# Fitting a minibinder to a bacterial polysaccharide deacetylase

A phenylalanine on one of the target's helices stands out at this site, with tyrosines, a histidine and charged residues on the surrounding surface. The target is a bacterial polysaccharide deacetylase, and the binder is a helical miniprotein of 66 residues. All structures and outcomes here are computed, with no affinity measured.

Target sequence: MYHYIRNNPDPNDTLGDDLSVSHDNFKDQLTYLKSHGFTTVSLDDLVLALTGSRDLPQKPIILTFDDGYDDMYTTAYPLLRDNGMVATSYVVTGFIAKAGYMDERAITELDKSGVVTIGSHTQYHVDLSKQTSKRAATEIIESKKKLEQLLGHTVNHFCYPSGKYTDEVVTAVNGAGYLTATTVDPGNTHTYNDRLTLTRVRIHGNTTIEKFGQLVN

Starting binder: FYEFTEEQEKALRKFVKRKRKEYGGRPVDYDLLNELAKEFLKEMGLSSSDFYRIELRSEIFNYYNE

Predicted starting complex, target first:
């Protein structure tokens, strides 16, 4: 789980520093994965494996990026492409083309490249556990529709803003036709039954390459 | 993690409810959330570098639509 791929632009912004993995640190993390026999896979590959339609490689890893920041396009994407790797980006659809966020052209280019799978992160990055059922359903459904209209194909992957969800929210995500949904809960074991509450491993801005190796093994 | 205190959360809720009345229930969008986020941080004397984040807009959305 990544957020920014940048040098932290404000050294007094300690939250920004924790969320920001530098260009060089991200590059070293990709080099680590490649040199240690990891194979990046998509969430579509995971779904096919969980349904018995495909085998995953020996050391599969799914790279995910939250919030839809423009450095996903400007910084992470070139590094992924140059390493022959794939990833998933979760987009907040109401923030498309706003300052610091990807525009429609960037999102479309990522999708068409086959390098980045586009998922939904709601319209406004709302805490879905604090919404009425109707408002939560609107955030889930309208964000899916927006991305599908932009991309011209189904969008099958969701991420709960701040990892906040209820059983009713999970039911709404399922009812909208999403195949997977990711949380912030720690873990790396997945089954078909937990495909809408997938756990993740968080990468911090200060994560050393040694710590990164511990987190992924 | 950098979180608001209970006092800051209460202040945020009061601020958002006041602004909603002033706007007559104007529908939420990015520009409204962004405007309210910046105004709140300025009114409270809080640093944008510490507190201007995606989660602040999420909390504003929640309180605005209560």
């Amino acid at each position: 789980m990544y957020h920014y791929i940048r040098n932290n632009p404000d050294p007094n912004d300690t939250l920004g520093d924790d969320l920001s993995v530098s260009h060089d640190n991200f590059k070293d993390q990709l080099t680590y994965l490649k040199s240690h026999g990891f194979t990046t896979v998509s969430l579509d590959d995971l779904v096919l494996a969980l349904t018995g339609s495909r085998d995953l490689p020996q050391k599969p890893i799914i790279l995910t990026f939250d919030d839809g920041y423009d450095d996903m396009y400007t910084t992470a994407y070139p590094l992924l492409r140059d390493n022959g790797m794939v990833a998933t980006s979760y987009v907040v659809t109401g923030f498309i083309a706003k300052a610091g966020y990807m525009d429609e052209r960037a999102i479309t280019e990522l999708d068409k490249s086959g390098v980045v799978t586009i998922g939904s992160h709601t319209q406004y990055h709302v805490d879905l556990s604090k919404q009425t059922s109707k408002r939560a359903a609107t955030e889930i459904i309208e964000s899916k529709k927006k991305l599908e209209q932009l991309l011209g194909h189904t969008v099958n992957h969701f991420c709960y803003p701040s990892g906040k969800y209820t059983d009713e929210v999970v039911t709404a995500v399922n009812g909208a036709g999403y195949l997977t949904a990711t949380t912030v809960d720690p873990g790396n074991t997945h089954t078909y039954n937990d495909r809408l509450t997938l756990t993740r491993v968080r990468i911090h801005g200060n994560t050393t390459i040694e710590k990164f190796g511990q987190l992924v093994n | 993690f950098y979180e608001f205190t209970e006092e800051q959360e209460k202040a945020l809720r009061k601020f958002v409810k006041r602004k909603r009345k002033e706007y007559g229930g104007r529908p939420v969008d990015y520009d409204l959330l962004n405007e309210l986020a910046k105004e709140f941080l300025k009114e409270m004397g809080l640093s944008s570098s510490d507190f201007y984040r995606i989660e602040l807009r999420s909390e504003i959305f929640n309180y605005y639509n209560e």

Each step changes the working design, the best so far, and is compared with it.

## 1. What does I54R do in the third helix?

The binder's I54 rests against the target's D67, F95 and H125. With arginine there, the design is predicted to bind worse, and no reliable pose emerges. Despite the nearby aspartate, this spot may suit a compact hydrocarbon more than a long, charged side chain. Isoleucine stays.

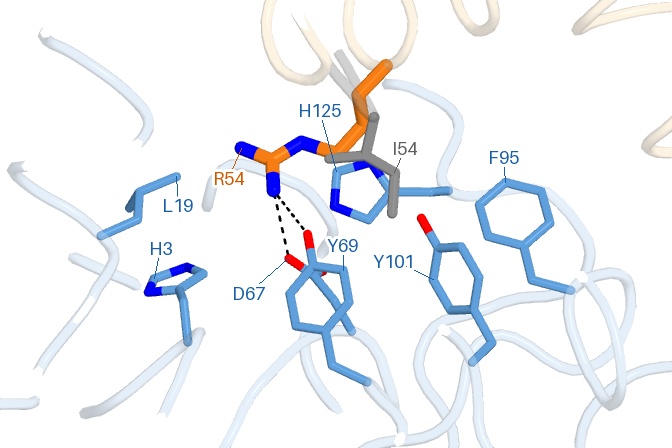
I54R with target residues including D67, F95 and H125, showing the old side chain in gray, the new in orange and the target's in blue. The close-ups each come from a single predicted structure, whose polar contacts are dashed; the discussion ignores those that don't recur across predictions.

## 2. How does S49H affect a loop contact?

S49 hydrogen-bonds to the target's D10 and lies against its D13. The variant is predicted to bind better and becomes the working design. Histidine hydrogen-bonds to both aspartates, probably helped by its longer reach. Elsewhere, the binder's E59 gains a salt bridge with target K130, though it also approaches the like-charged D127.

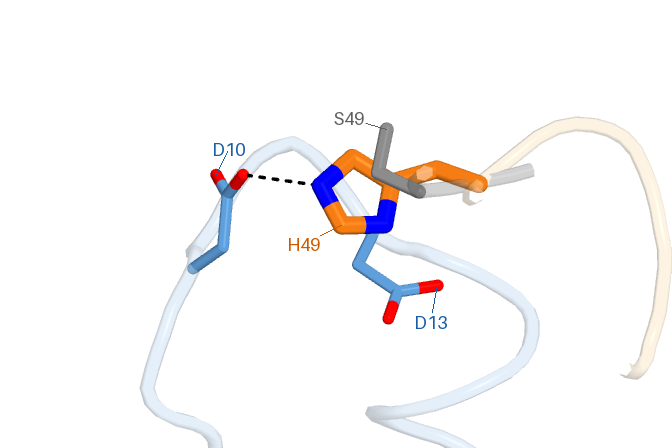
S49H beside target D10 and D13.

## 3. What comes of N65Y near the binder's end?

N65 leans on the target's R135 and hydrogen-bonds to it through the backbone. Predicted binding is about the same, so the change is set aside. Tyrosine still lies against R135 but loses the hydrogen bond, and gains and losses elsewhere may cancel out.

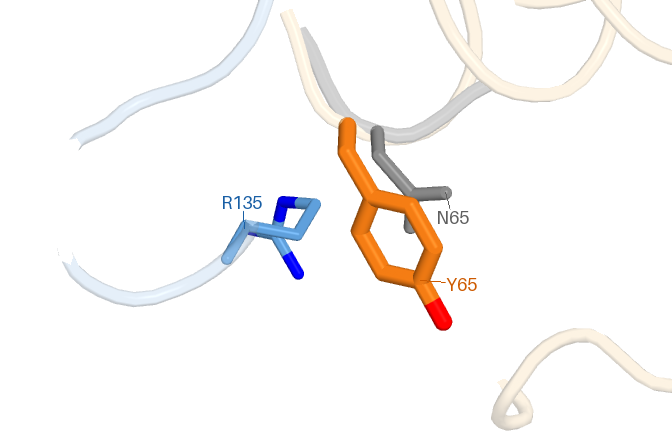
N65Y beside target R135.

## 4. How does L33Y fare against a tyrosine?

L33, in the binder's second helix, touches the target's Y124. This variant is predicted to bind far worse and cannot be placed with confidence. Aromatic rings often pair well, but this one may be too bulky for the space leucine fills. L33 remains.

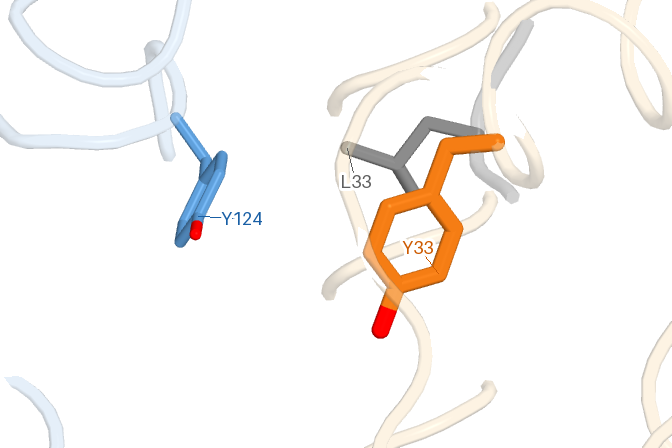
L33Y, overlaid on the earlier design's pose, beside target Y124.

## 5. What happens with Y30K?

Y30, also in the second helix, lies against the target's F95 and K98. Far worse binding is predicted, with no dependable pose, and tyrosine is retained. Lysine would remove a broad ring from F95 and bring positive charge toward K98, either of which could hurt.

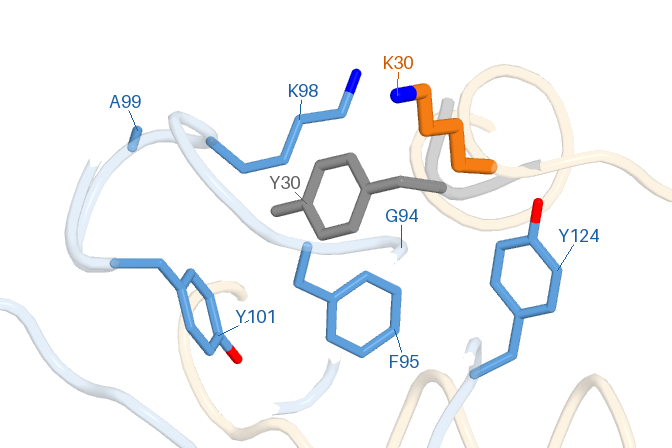
Y30K with target residues including F95 and K98.

## 6. What difference does a hydroxyl make in F61Y?

F61, in the third helix, sits among the target's Y124, V126, Q131 and R135. The prediction hardly moves, and the working design keeps phenylalanine. Tyrosine touches the same residues, which suggests that the ring does the work and the hydroxyl is tolerated.

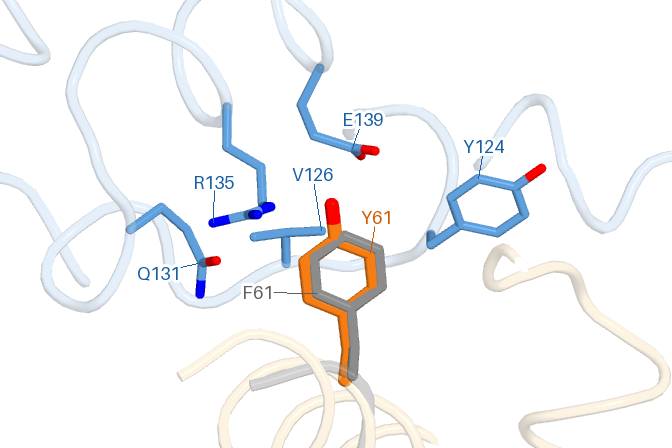
F61Y among target Y124, V126, Q131, R135 and E139.

## 7. And what about F61L?

Here leucine replaces the ring that spans the target's Y124, V126, Q131 and R135. The design is predicted to bind worse and is dropped. Leucine still meets Y124 and V126 but no longer Q131 or R135, so it seems too small to cover the patch.

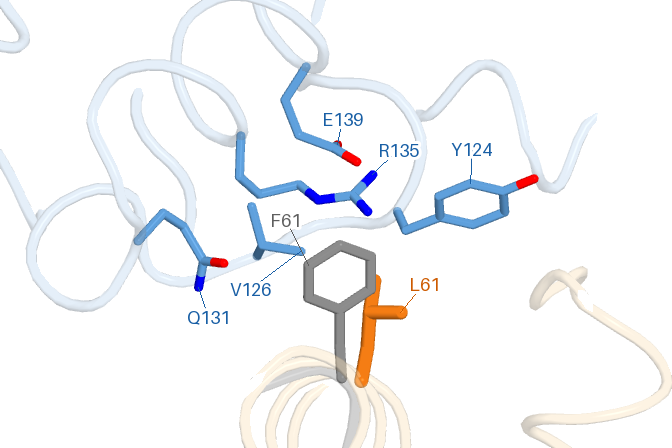
F61L among target Y124, V126, Q131, R135 and E139.

## 8. Where does E55L lead?

E55, in the third helix, hydrogen-bonds to the target's S162. With leucine, the binder is predicted to bind far worse and has no trustworthy pose, so glutamate stays. Leucine cannot form that bond, but the bond also vanishes in steps 3 and 6 without a net penalty. Putting a greasy group in polar surroundings may be the greater problem.

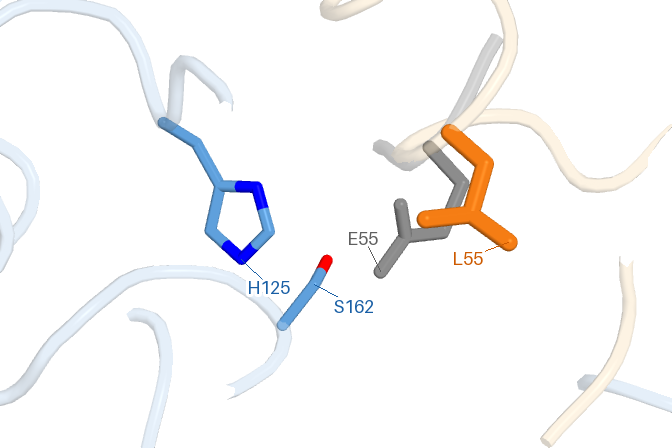
E55L near target H125 and S162.

## 9. What is the effect of E3R + V28A + D50Y + N65H?

The loop residues E3, V28 and D50 just graze the target's K164, Y124 and L15, respectively, while N65 rests on its R135. The combination is predicted to bind far worse and is discarded. With no convincing pose and no change tested alone, the cause cannot be assigned.

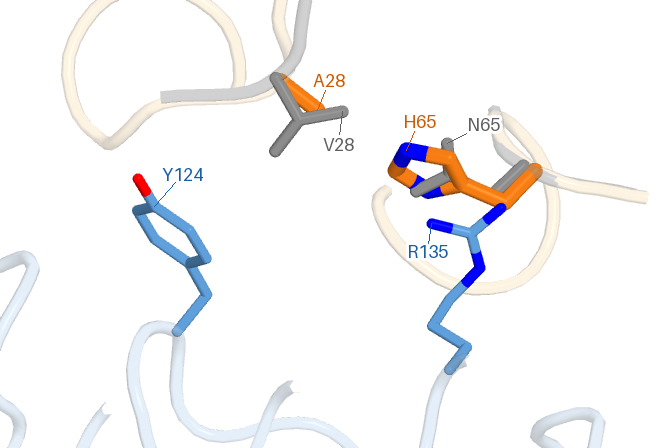
N65H and V28A with target Y124 and R135.

## 10. How does removing a charge with D31Q play out?

D31, in the second helix, forms a salt bridge with the target's K98. Binding is predicted to be far worse, and the pose becomes uncertain. Neutral glutamine cannot supply the same attraction to lysine, which may explain the loss. Aspartate is kept.

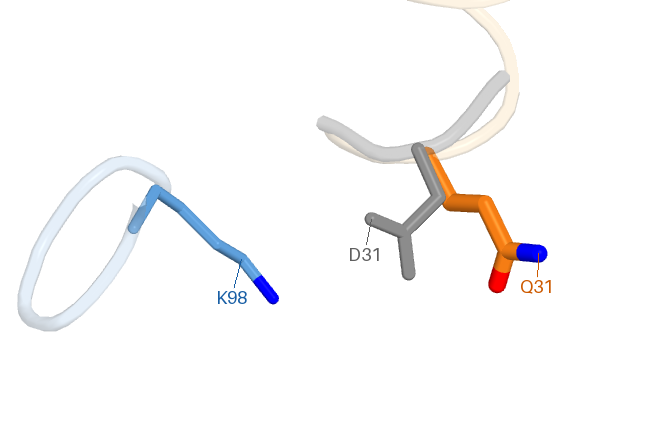
D31Q beside target K98.

## 11. What does a ring bring in I54Y?

I54 again starts against the target's D67, F95 and H125. The tyrosine version is predicted to bind worse and is not kept. It retains those neighbours and hydrogen-bonds to target Y69 and Y101, but the binder's L33 loses target Y124 and its R57 loses target Y101. As with arginine, the larger side chain may disturb the surrounding fit.

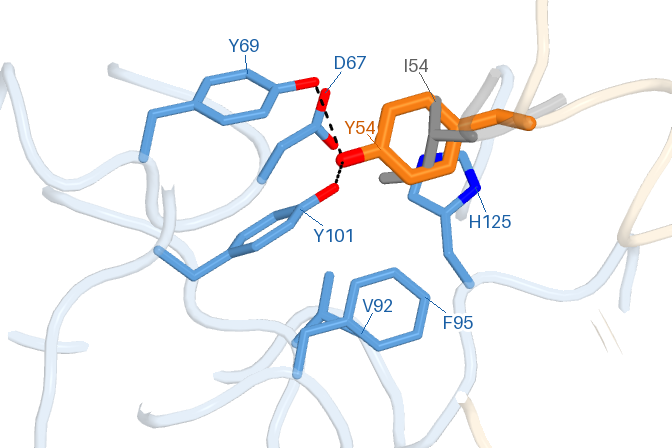
I54Y among target D67, Y69, V92, F95, Y101 and H125.

## 12. How do E9D + D50R + F61Y + N65Y act together?

E9, in the first helix, has no steady partner, and D50 brushes the target's L15. F61 covers target Y124, V126, Q131 and R135, the last shared with N65. This design is predicted to bind better, and all four changes carry forward.

The pose shifts. Y61 adds a hydrogen bond to target E139, and R50 lightly touches target D10 and D13. The binder's R53 gains a salt bridge with D13 and contact with target L15, while H49 loses its bond to D10. Swapping an acid for a base near aspartates plausibly helps, but no change earns the credit alone, and each tyrosine made little difference by itself.

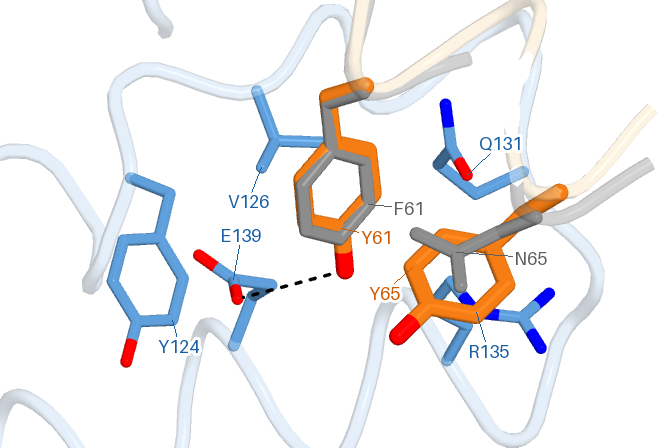
F61Y and N65Y with target Y124, V126, Q131, R135 and E139.

## 13. What follows from R26V?

R26 sits in a binder loop without lasting target contact. The design is predicted to bind about as well as before, and arginine stays. Valine finds no partner either, which probably explains the indifference. The binder's D31 regains its bridge to target K98, which had lapsed in the working design, while its Y2 leaves target L15.

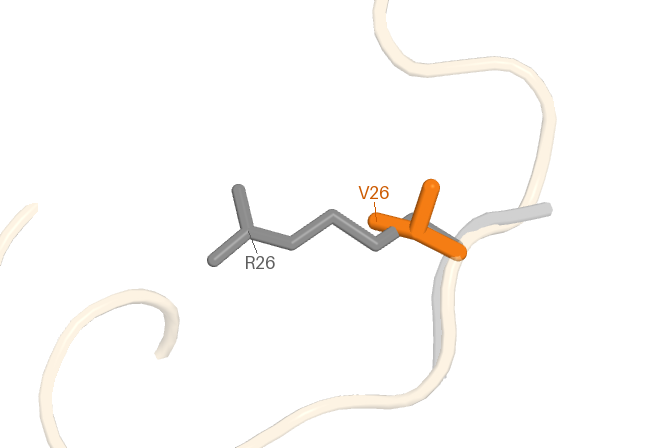
R26V, with no target residue near enough to draw.

## 14. What results from N34Q + M44H + R53M + N62L?

N34 and M44 have no regular target contacts. R53 pairs with the target's D13 and touches its L15, while N62 rests on its K130. Worse binding is predicted, and the set is rejected. The pose moves, L62 still meets K130, and M53 loses hold of the target. The missing salt bridge is a reasonable suspect, though it is not tested separately.

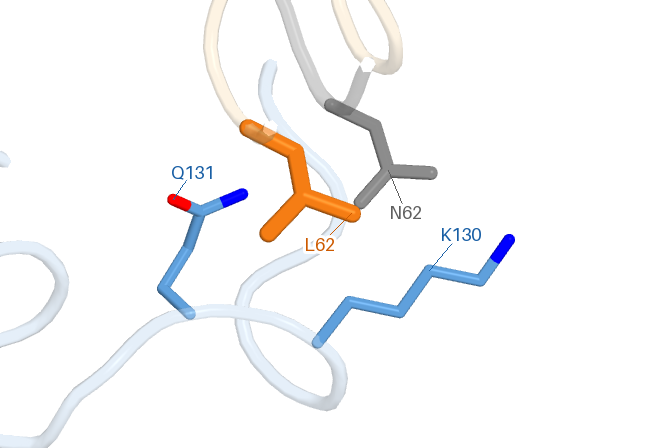
N62L beside target K130 and Q131.

## 15. How does the design respond to Y2W + Y30W + R50Y + I54M?

Y2 touches the target's L15, Y30 its F95 and K98, and R50, faintly, its D10 and D13. I54 sits against target D67, F95, Y101 and H125. The variant is predicted to bind far worse and goes no further.

Both tryptophans keep the old partners, Y50 has none, and M54 also reaches target Y69 and V92. However, the binder's R57 and S58 lose side-chain hydrogen bonds to target Y101 and H125. Crowding is possible, but the contacts single out no one change.

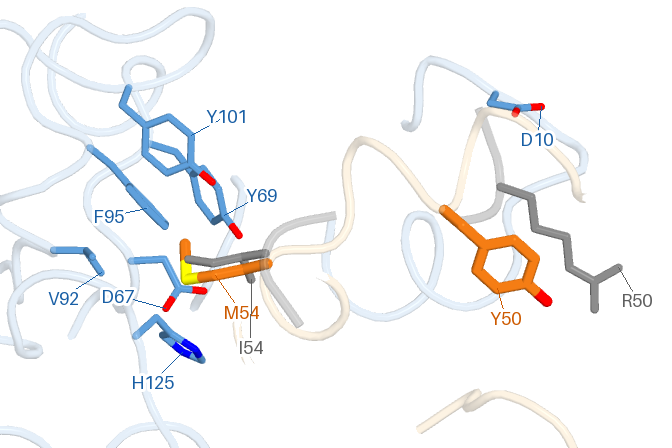
I54M and R50Y with target residues including D10, D67, F95 and H125.

## 16. What does R57Y change?

R57, in the third helix, hydrogen-bonds to the target's Y101. With tyrosine, the binder is predicted to bind better, and the change is adopted. Y57 lies against target F95, while the binder's I54 reaches target V92 and its R50 settles against target D13. Fuller hydrophobic packing around F95 probably outweighs losing both the hydrogen bond and the E59 bridge to target K130.

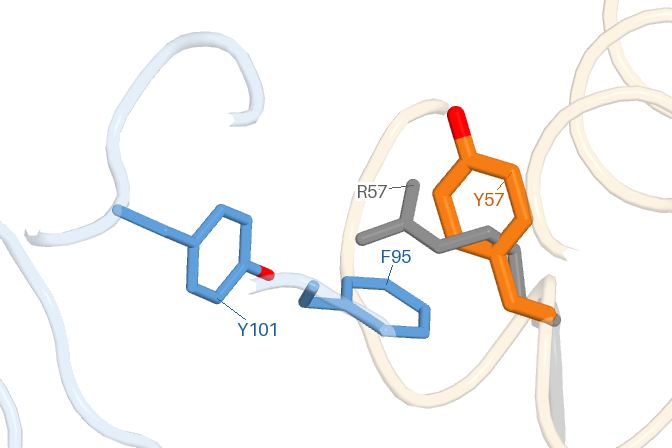
R57Y beside target F95 and Y101.

## What does this target want from a binder?

The best design, from step 16, carries E9D + S49H + D50R + R57Y + F61Y + N65Y. It has a confidently modelled interface and is predicted to bind far better than the start.

Final binder: FYEFTEEQDKALRKFVKRKRKEYGGRPVDYDLLNELAKEFLKEMGLSSHRFYRIELYSEIYNYYYE

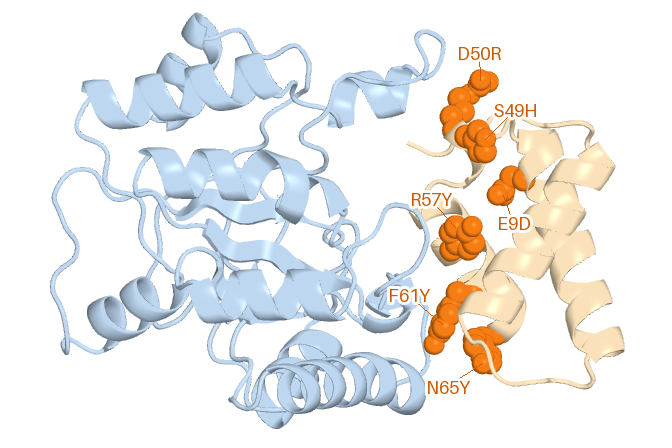
The final complex, with the target pale blue, the binder pale orange and side chains that differ from the start as orange spheres.

The predictions favor surrounding the target's F95 with tyrosines at binder positions 30 and 57 and a compact isoleucine at 54, with S58 hydrogen-bonding to target H125. Around target Y124 and R135, they favor leucine at 33 and an aromatic ring at 61, where tyrosine can also bond to target E139.

Near the target's acidic D10 and D13, the favored loop offers hydrogen-bond donors and positive charge: histidine at 49 and arginines at 50 and 53, although the arginines are never tested alone. The binder's D31 and E55 are worth keeping, even though their contacts come and go and are absent from the final model.

The predictions argue against enlarging binder positions 33 or 54, shrinking 61, placing lysine at 30, neutralizing 31 or making 55 hydrophobic. Extra contacts at one position can come at the cost of the fit around it.